# Designing a minibinder for 5-carboxymethyl-2-hydroxymuconate isomerase

The target is 5-carboxymethyl-2-hydroxymuconate isomerase from Hahella.

Target sequence: MPHLTLEYTSNLRGAADFQRLFNDIHTRMMSTGEFSLNDIKSRAYEATEYVIGDGDIGRSFVHLKVALLAGRSQEQKQLVGDLCLQALREAYQKELLSGDCQLCVELLDIHRENYFKALA

Starting binder: MAEIARQAAELGRRMVGAGPEEEQEIELQLLLLAHRIKESGLTDPATKALKAAIFAMVHELAERRYQRNQ

Computed backbone of the complex, before any changes:
């Protein structure tokens, strides 16, 4: 049951079209054959308060957490991480030009015994 | 730094009345100037102020784009 949480610094507001970005990521994830499209849930949050390192002006980040059911091999996680990072690089390619924007993808495990879902 | 400041000022003047296509070009140029500042390694107050002005213009252009798409 994938859950994607994207956080971005407020100085990146308006840089990405999140509907397009999440649809792209969902399509890439589905292409692995490991996920049902309807199970992938994505959301984005703006960090209006943030500091990066020494606080120099112009620095920004995007952090995508990808929570997947535990038990996948490192190779499977690497593939998902690479596909997500590719999508982020395309979405933020202009912002990357400054050299002050960092794009990060983190894979997290969901343990089945701790995950509860209600269906209608 | 003086050349970067001159170029940034000209880009700021071009933002007045710019249409979306010109705004995209201006934003690209501003980000490339920010990259040149980063490559210089300079951190004196004047350089920091120039970097802040450049990113203020970048953020203004991004806000214009966001508002157009609402």
């Amino acid at each position: 049951m994938p859950h994607l949480t994207l956080e971005y610094t407020s100085n990146l507001r308006g840089a990405a079209d999140f509907q397009r970005l999440f649809n792209d990521i969902h399509t890439r994830m589905m292409s692995t054959g490991e996920f049902s499209l309807n199970d992938i849930k994505s959301r984005a949050y703006e960090a209006t308060e943030y500091v990066i390192g020494d606080g120099d002006i112009g620095r920004s980040f995007v952090h995508l957490k990808v929570a997947l059911l535990a038990g996948r091999s490192q190779e499977q996680k690497q593939l998902v991480g690479d596909l997500c990072l590719q999508a982020l690089r395309e979405a933020y390619q202009k912002e990357l030009l400054s050299g002050d924007c960092q794009l990060c993808v983190e894979l997290l495990d969901i343990h089945r015994e701790n995950y509860f879902k209600a269906l209608a | 730094m003086a050349e970067i400041a001159r170029q940034a000022a000209e880009l700021g003047r071009r933002m007045v009345g710019a249409g979306p296509e010109e705004e995209q070009e201006i934003e690209l140029q501003l980000l490339l100037l920010a990259h040149r500042i980063k490559e210089s390694g300079l951190t004196d107050p004047a350089t920091k102020a120039l970097k802040a002005a450049i990113f203020a213009m970048v953020h203004e252009l991004a806000e214009r784009r966001y508002q157009r798409n609402q």

Every structure here, and every verdict on whether a mutation helps, harms or preserves binding, is computed rather than measured.

## 1. E27->A and L32->K

If we introduce E27->A and L32->K in the binder's second helix, should we expect an improvement? No, expect a decline. Neither the starting design nor this variant can be placed reliably on the target, so contacts cannot explain it.

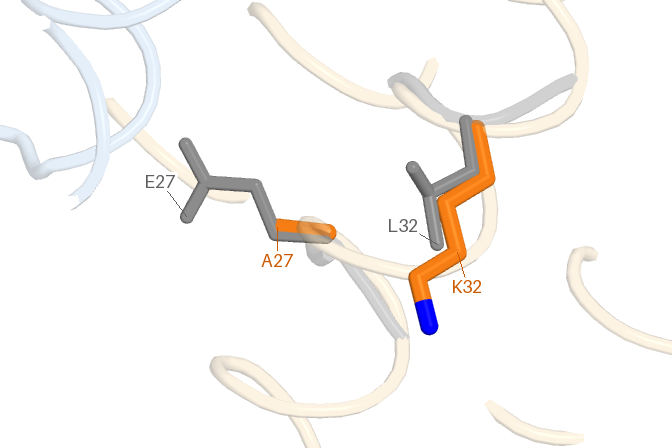
E27->A and L32->K, with the old binder overlaid on the new pose and no target residue close enough to draw (in close-ups, old side chains are gray, new ones orange and target residues blue). Here and below, any dashes link polar atoms that lie close in one sampled model; only those that persist from model to model count as bonds in the text.

## 2. L31->H

Is L31->H, in the same helix, worth keeping? Not especially, as predicted binding hardly changes. The binder's position remains uncertain, and the starting design stays the baseline.

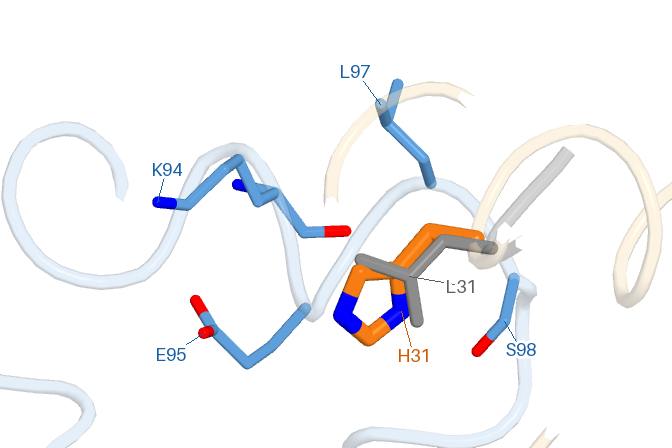
L31->H beside target K94, E95, L97 and S98.

## 3. Q24->Y, L31->M and H35->N

Are Q24->Y, L31->M and H35->N favorable together? No, the prediction is unfavorable. These second-helix mutations still leave no dependable binding geometry to interpret.

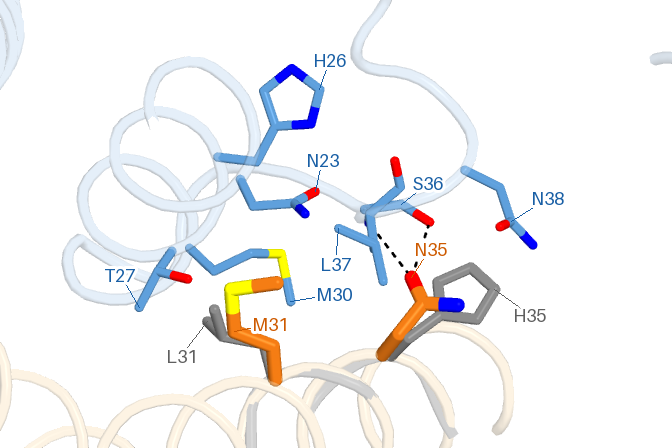
L31->M and H35->N near target H26, T27, M30 and L37, with the old binder overlaid on the new pose.

## 4. L31->H and A62->K

Is binding preserved, improved or reduced by L31->H with A62->K? It is predicted to improve greatly, and the binder now has a well-defined position. Its H31 rests against target K94 and E95 and hydrogen-bonds to the K94 backbone. In the third helix, K62 lies along target L12, A15 and E95, forming a salt bridge with E95.

Since L31->H alone was neutral, A62->K makes the difference, though it may need H31 beside it. Lysine probably suits the site because its long stem covers nonpolar surface while its tip reaches an acid. This variant becomes the baseline.

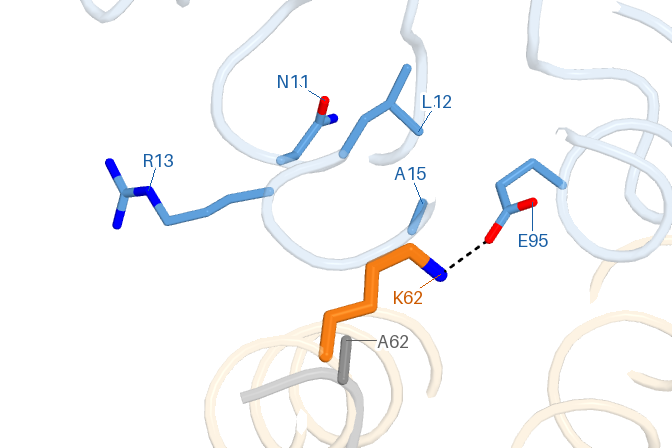
A62->K among target N11, L12, R13, A15 and E95.

## 5. E27->M, H35->E and A52->M

Do E27->M, H35->E and A52->M come out better, worse or tied? Far worse in the prediction, with no reliable placement left. In the baseline, E27 leans on target K94, H35 hydrogen-bonds to the backbone of target L97, and A52 just grazes target I57. Glutamate cannot normally donate a hydrogen bond as histidine can, but any of these mutations could be responsible.

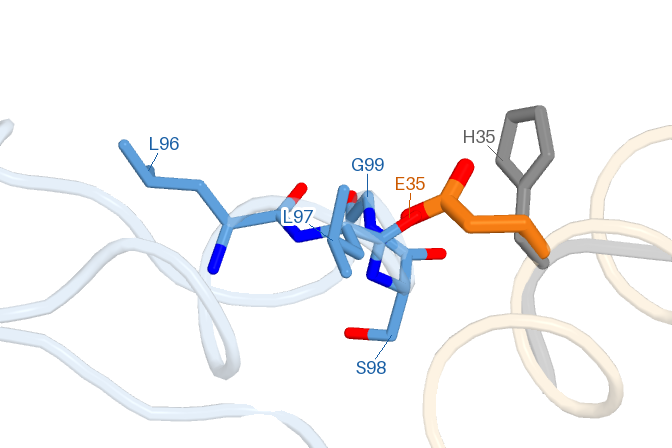
H35->E near target L96, L97, S98 and G99, with the variant overlaid on the earlier pose.

## 6. E27->R and K38->R

Do E27->R and K38->R make a stronger binder than the baseline? No, the model makes it much weaker and cannot settle on a position. K38 had a salt bridge to target D100, which arginine could in principle keep. E27->R removes an acid near target E95 but puts a positive charge beside target K94, a plausible though untested source of trouble.

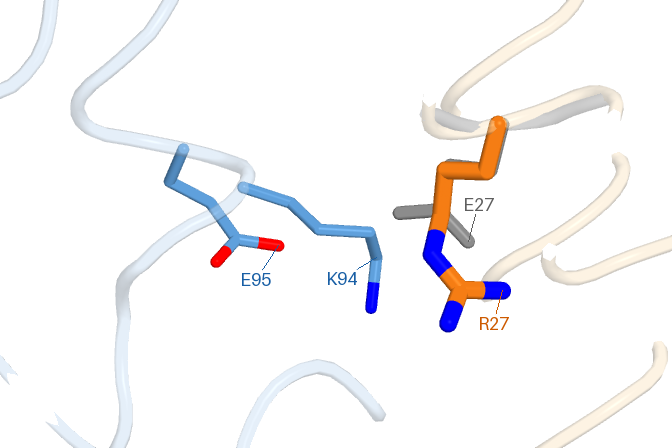
E27->R beside target K94 and E95, with the variant overlaid on the earlier pose.

## 7. H59->N

Should we expect H59->N, in the third helix, to help? No, expect a decline. H59 has no consistent target contact, and asparagine only brushes target N11. Elsewhere, binder K62 gains contact with target R13 while binder H35 loses target S98. These small shifts offer no clear explanation.

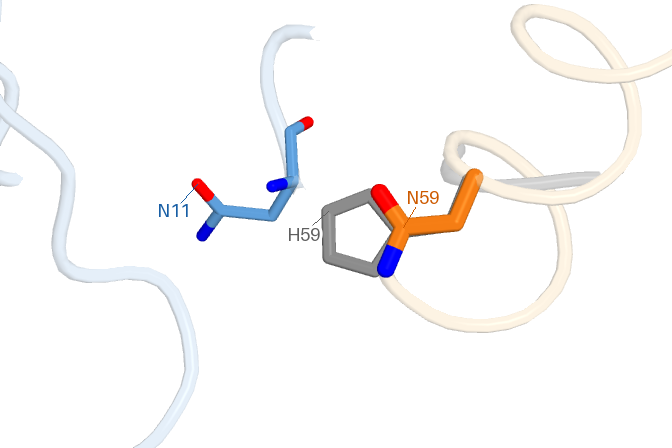
H59->N near target N11.

## 8. H35->K and K38->R

Are H35->K and K38->R worth adopting? Yes, predicted binding improves. K35 gives up histidine's backbone hydrogen bond but lies against target L97 and S98. R38 keeps the salt bridge to target D100 and adds a hydrogen bond to the backbone of target G99. Binder H31 also reaches target L97, and binder F55 reaches D100.

Arginine's broad tip can serve an acid and a backbone carbonyl at once, which may help, although neither mutation is isolated. Both join the baseline.

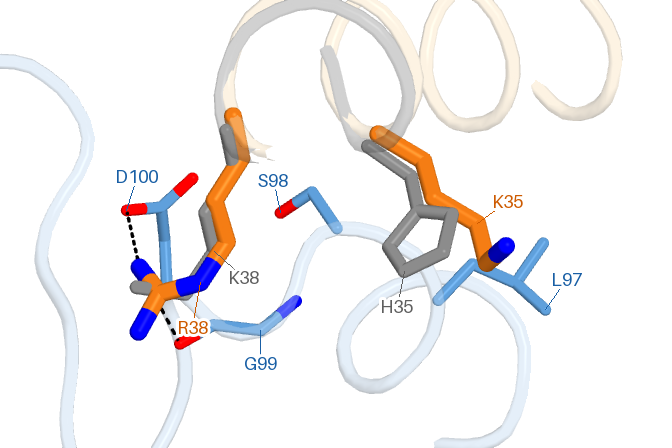
K38->R and H35->K along target L97, S98, G99 and D100.

## 9. F55->H and H59->L

Is F55->H with H59->L a favorable change? No, it is modelled as unfavorable. F55 touches target G58 and D100, whereas H55 shifts to N11, I57 and G58. In this baseline H59 hydrogen-bonds to the backbone of target N11, which leucine's side chain cannot do. The bond from binder H31 to target K94 and a salt bridge from binder E63 to target R13 also disappear, so the cost may be spread across the interface.

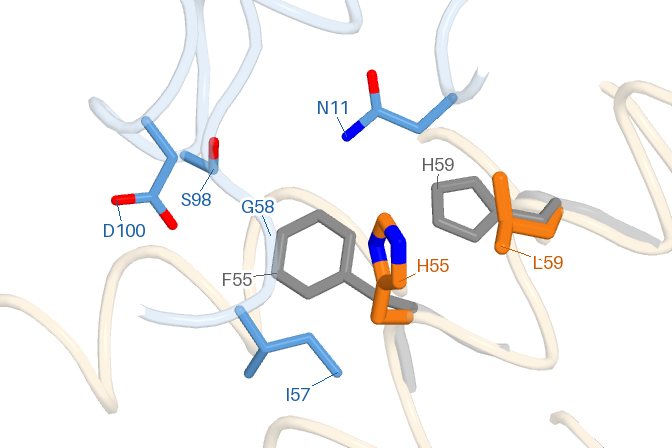
F55->H and H59->L near target N11, I57, G58 and D100.

## 10. R38->K, H59->Y and K62->M

What happens to binding after R38->K, H59->Y and K62->M? It is predicted to fall sharply, and the binder's placement becomes uncertain. The mutations replace the side chains that bond to target G99, N11 and E95, respectively. Methionine has roughly lysine's reach but no charge, so losing the E95 salt bridge is a reasonable suspect.

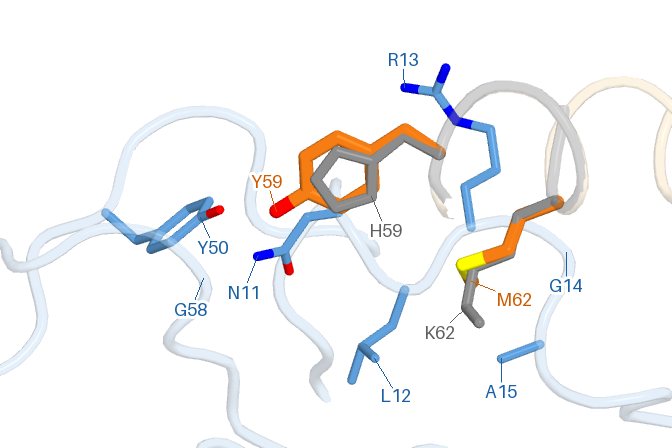
K62->M and H59->Y near target N11 through A15, with the variant overlaid on the earlier pose.

## 11. L28->M and K51->R

Better, worse or a tie for L28->M with K51->R? Much worse by the computation, leaving no trustworthy arrangement. L28 had rested on target K94, while K51, in the third helix, formed salt bridges with target D56 and D100. Both swaps preserve chemical character, so shape may matter at one or both sites.

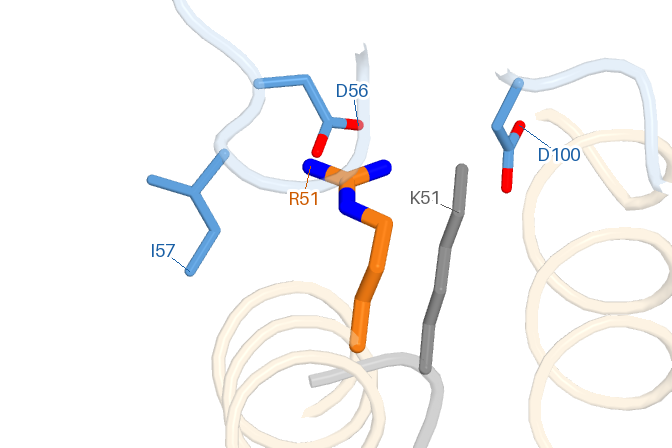
K51->R near target D56, I57 and D100.

## 12. L28->I

Does L28->I give a stronger binder? Yes, the model favors it. Isoleucine sits against target K94 just as leucine did, and binder H31 actually loses its hydrogen bond to that residue's backbone. The contacts don't explain the gain, though branching nearer the helix may fit lysine's nonpolar stem better. I28 enters the baseline.

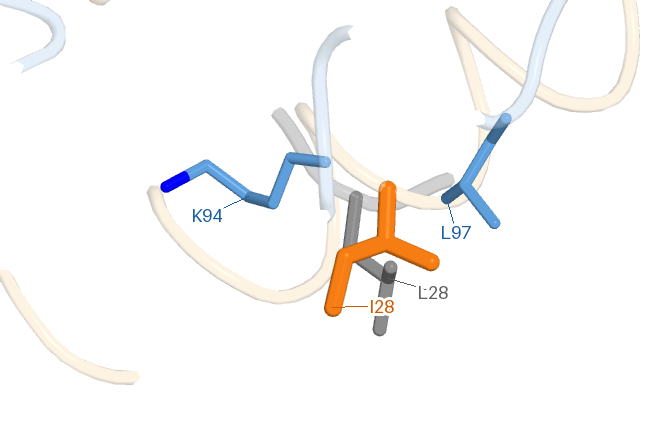
L28->I beside target K94 and L97.

## 13. E23->S

Should we expect an improvement from E23->S? No, expect no meaningful change. Neither side chain at this second-helix position makes lasting contact with the target, which probably explains the indifference. The baseline keeps E23.

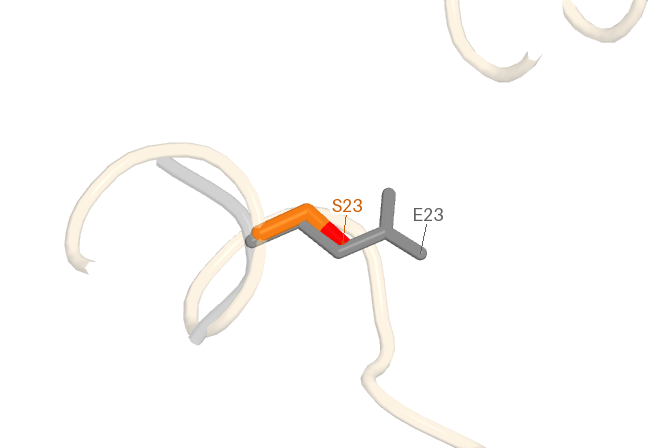
E23->S, with no target residue close enough to draw.

## 14. E23->S and F55->V

Is E23->S worth keeping when paired with F55->V? No, predicted binding declines. Position 23 still makes no consistent contact and was neutral alone, which points to F55->V. The smaller valine keeps target G58 and reaches I57 but loses D100, a trade that seems costly in this background.

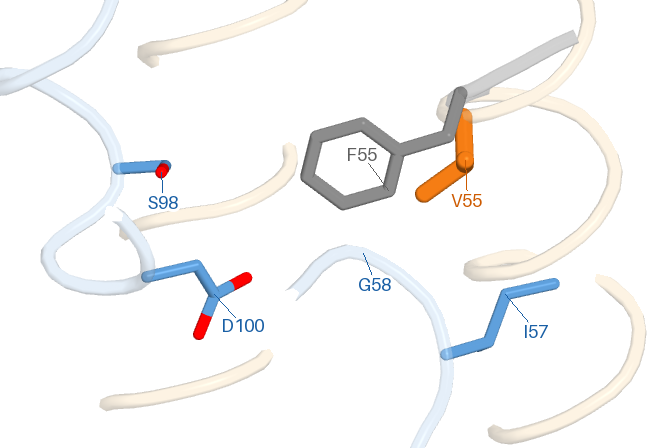
F55->V near target I57, G58, S98 and D100.

## 15. Q24->E, E27->T and K62->E

Are Q24->E, E27->T and K62->E favorable? No, the prediction goes against them. E24 turns glutamine's hydrogen bond with target K94 into a salt bridge, and T27 stays against K94. But E62 replaces lysine's attraction to target E95 with repulsion and loses contact with target L12 and A15. Binder R65 also loses its hydrogen bond to the backbone of target G14. The charge reversal likely outweighs any gain.

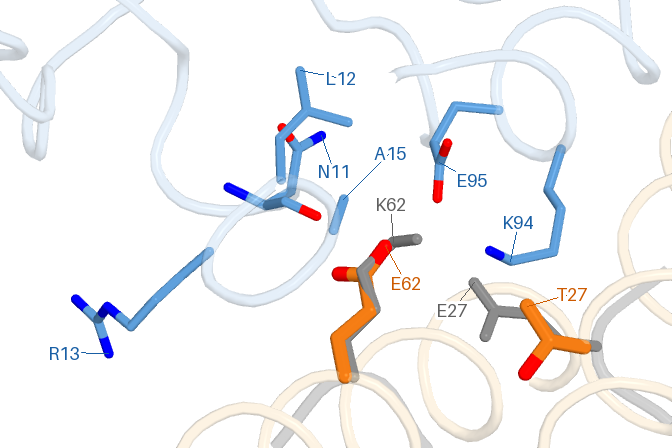
K62->E and E27->T near target L12, A15, K94 and E95.

## 16. E27->K, L32->F and A34->G

Do E27->K, L32->F and A34->G preserve, improve or reduce binding? They are predicted to reduce it greatly, and the binder can no longer be placed reliably. K27 would put a like charge beside target K94, F32 adds bulk where leucine met target L97, and glycine may loosen the helix where A34 skimmed target S98 and D100. Their effects cannot be separated.

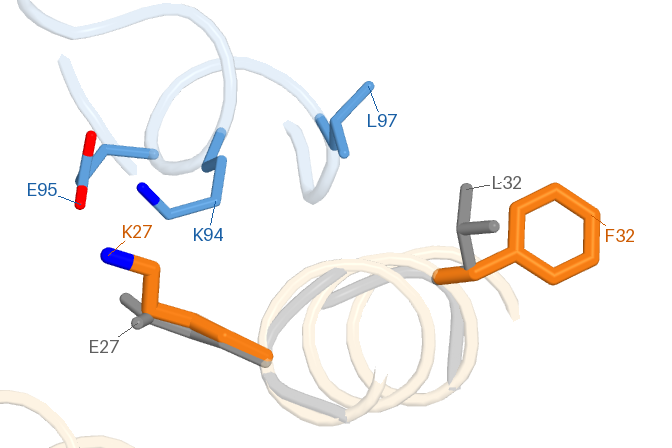
E27->K and L32->F near target K94, E95 and L97, with the variant overlaid on the earlier pose.

## 17. Q24->D, F55->V and H59->S

Are Q24->D, F55->V and H59->S better, worse or a tie? Better, according to the model. D24 replaces a hydrogen bond to target K94 with a salt bridge, and binder E27 now forms one with K94 too. V55 again trades target D100 for I57, and binder K51 loses its bridge to target D56. Position 59 has no consistent contact before or after.

Because F55->V appeared costly earlier, the acids around K94 are the likeliest source of the gain, though this is not isolated. All three mutations are kept.

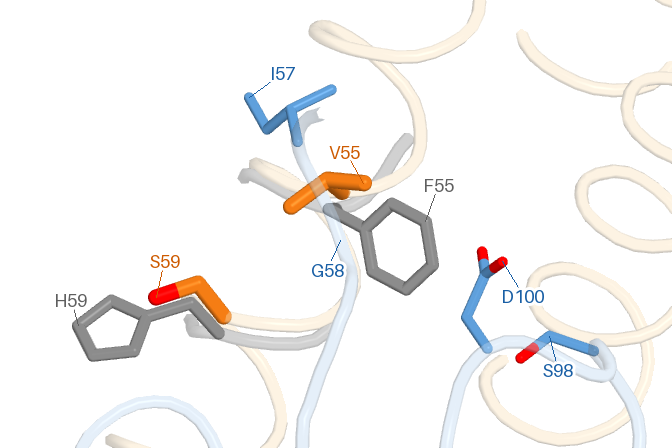
F55->V and H59->S near target I57, G58, S98 and D100.

## What this target wants

Variant 17 is the best design overall, predicted to bind far better than the start and with a confidently modelled interface.

Final binder: MAEIARQAAELGRRMVGAGPEEEDEIEIQLHLLAKRIRESGLTDPATKALKAAIVAMVSELKERRYQRNQ

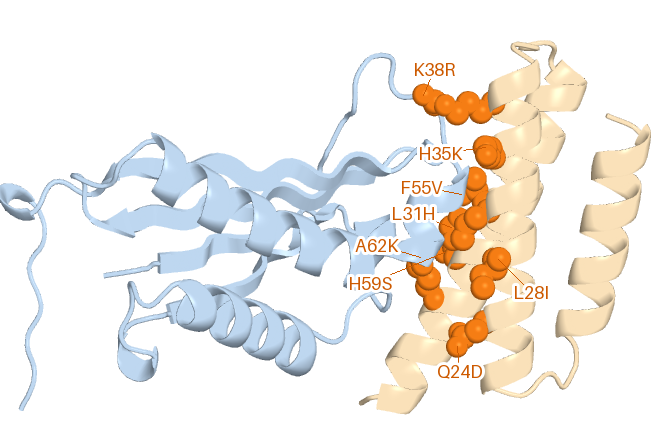
The final complex, with the target pale blue, the binder pale orange and side chains that differ from the start as orange spheres.

The predictions favor matching the target's charges. Target K94 is met by acids at binder positions 24 and 27, target E95 by lysine at 62, and target D100 by arginine at 38 and lysine at 51. Binder R38 and K51 also hydrogen-bond to the backbone of target G99 and I57, respectively.

Close-fitting side chains fill in between. Binder I28, H31, L32 and K35 cover the target helix from K94 to S98, with isoleucine preferred over leucine at 28. Binder V55 meets target I57 and G58, although valine is not shown to help by itself. Binder R65 and Y66 engage the target's loop from R13 to A15 but were never varied, while position 23 tolerates serine.

The predictions argue against removing the positive charge at binder position 62 or the acid at 27. Every variant that did either fared worse, though always with other mutations present. Even mild swaps deserve caution, since L28->M with K51->R is enough to unsettle the modelled complex.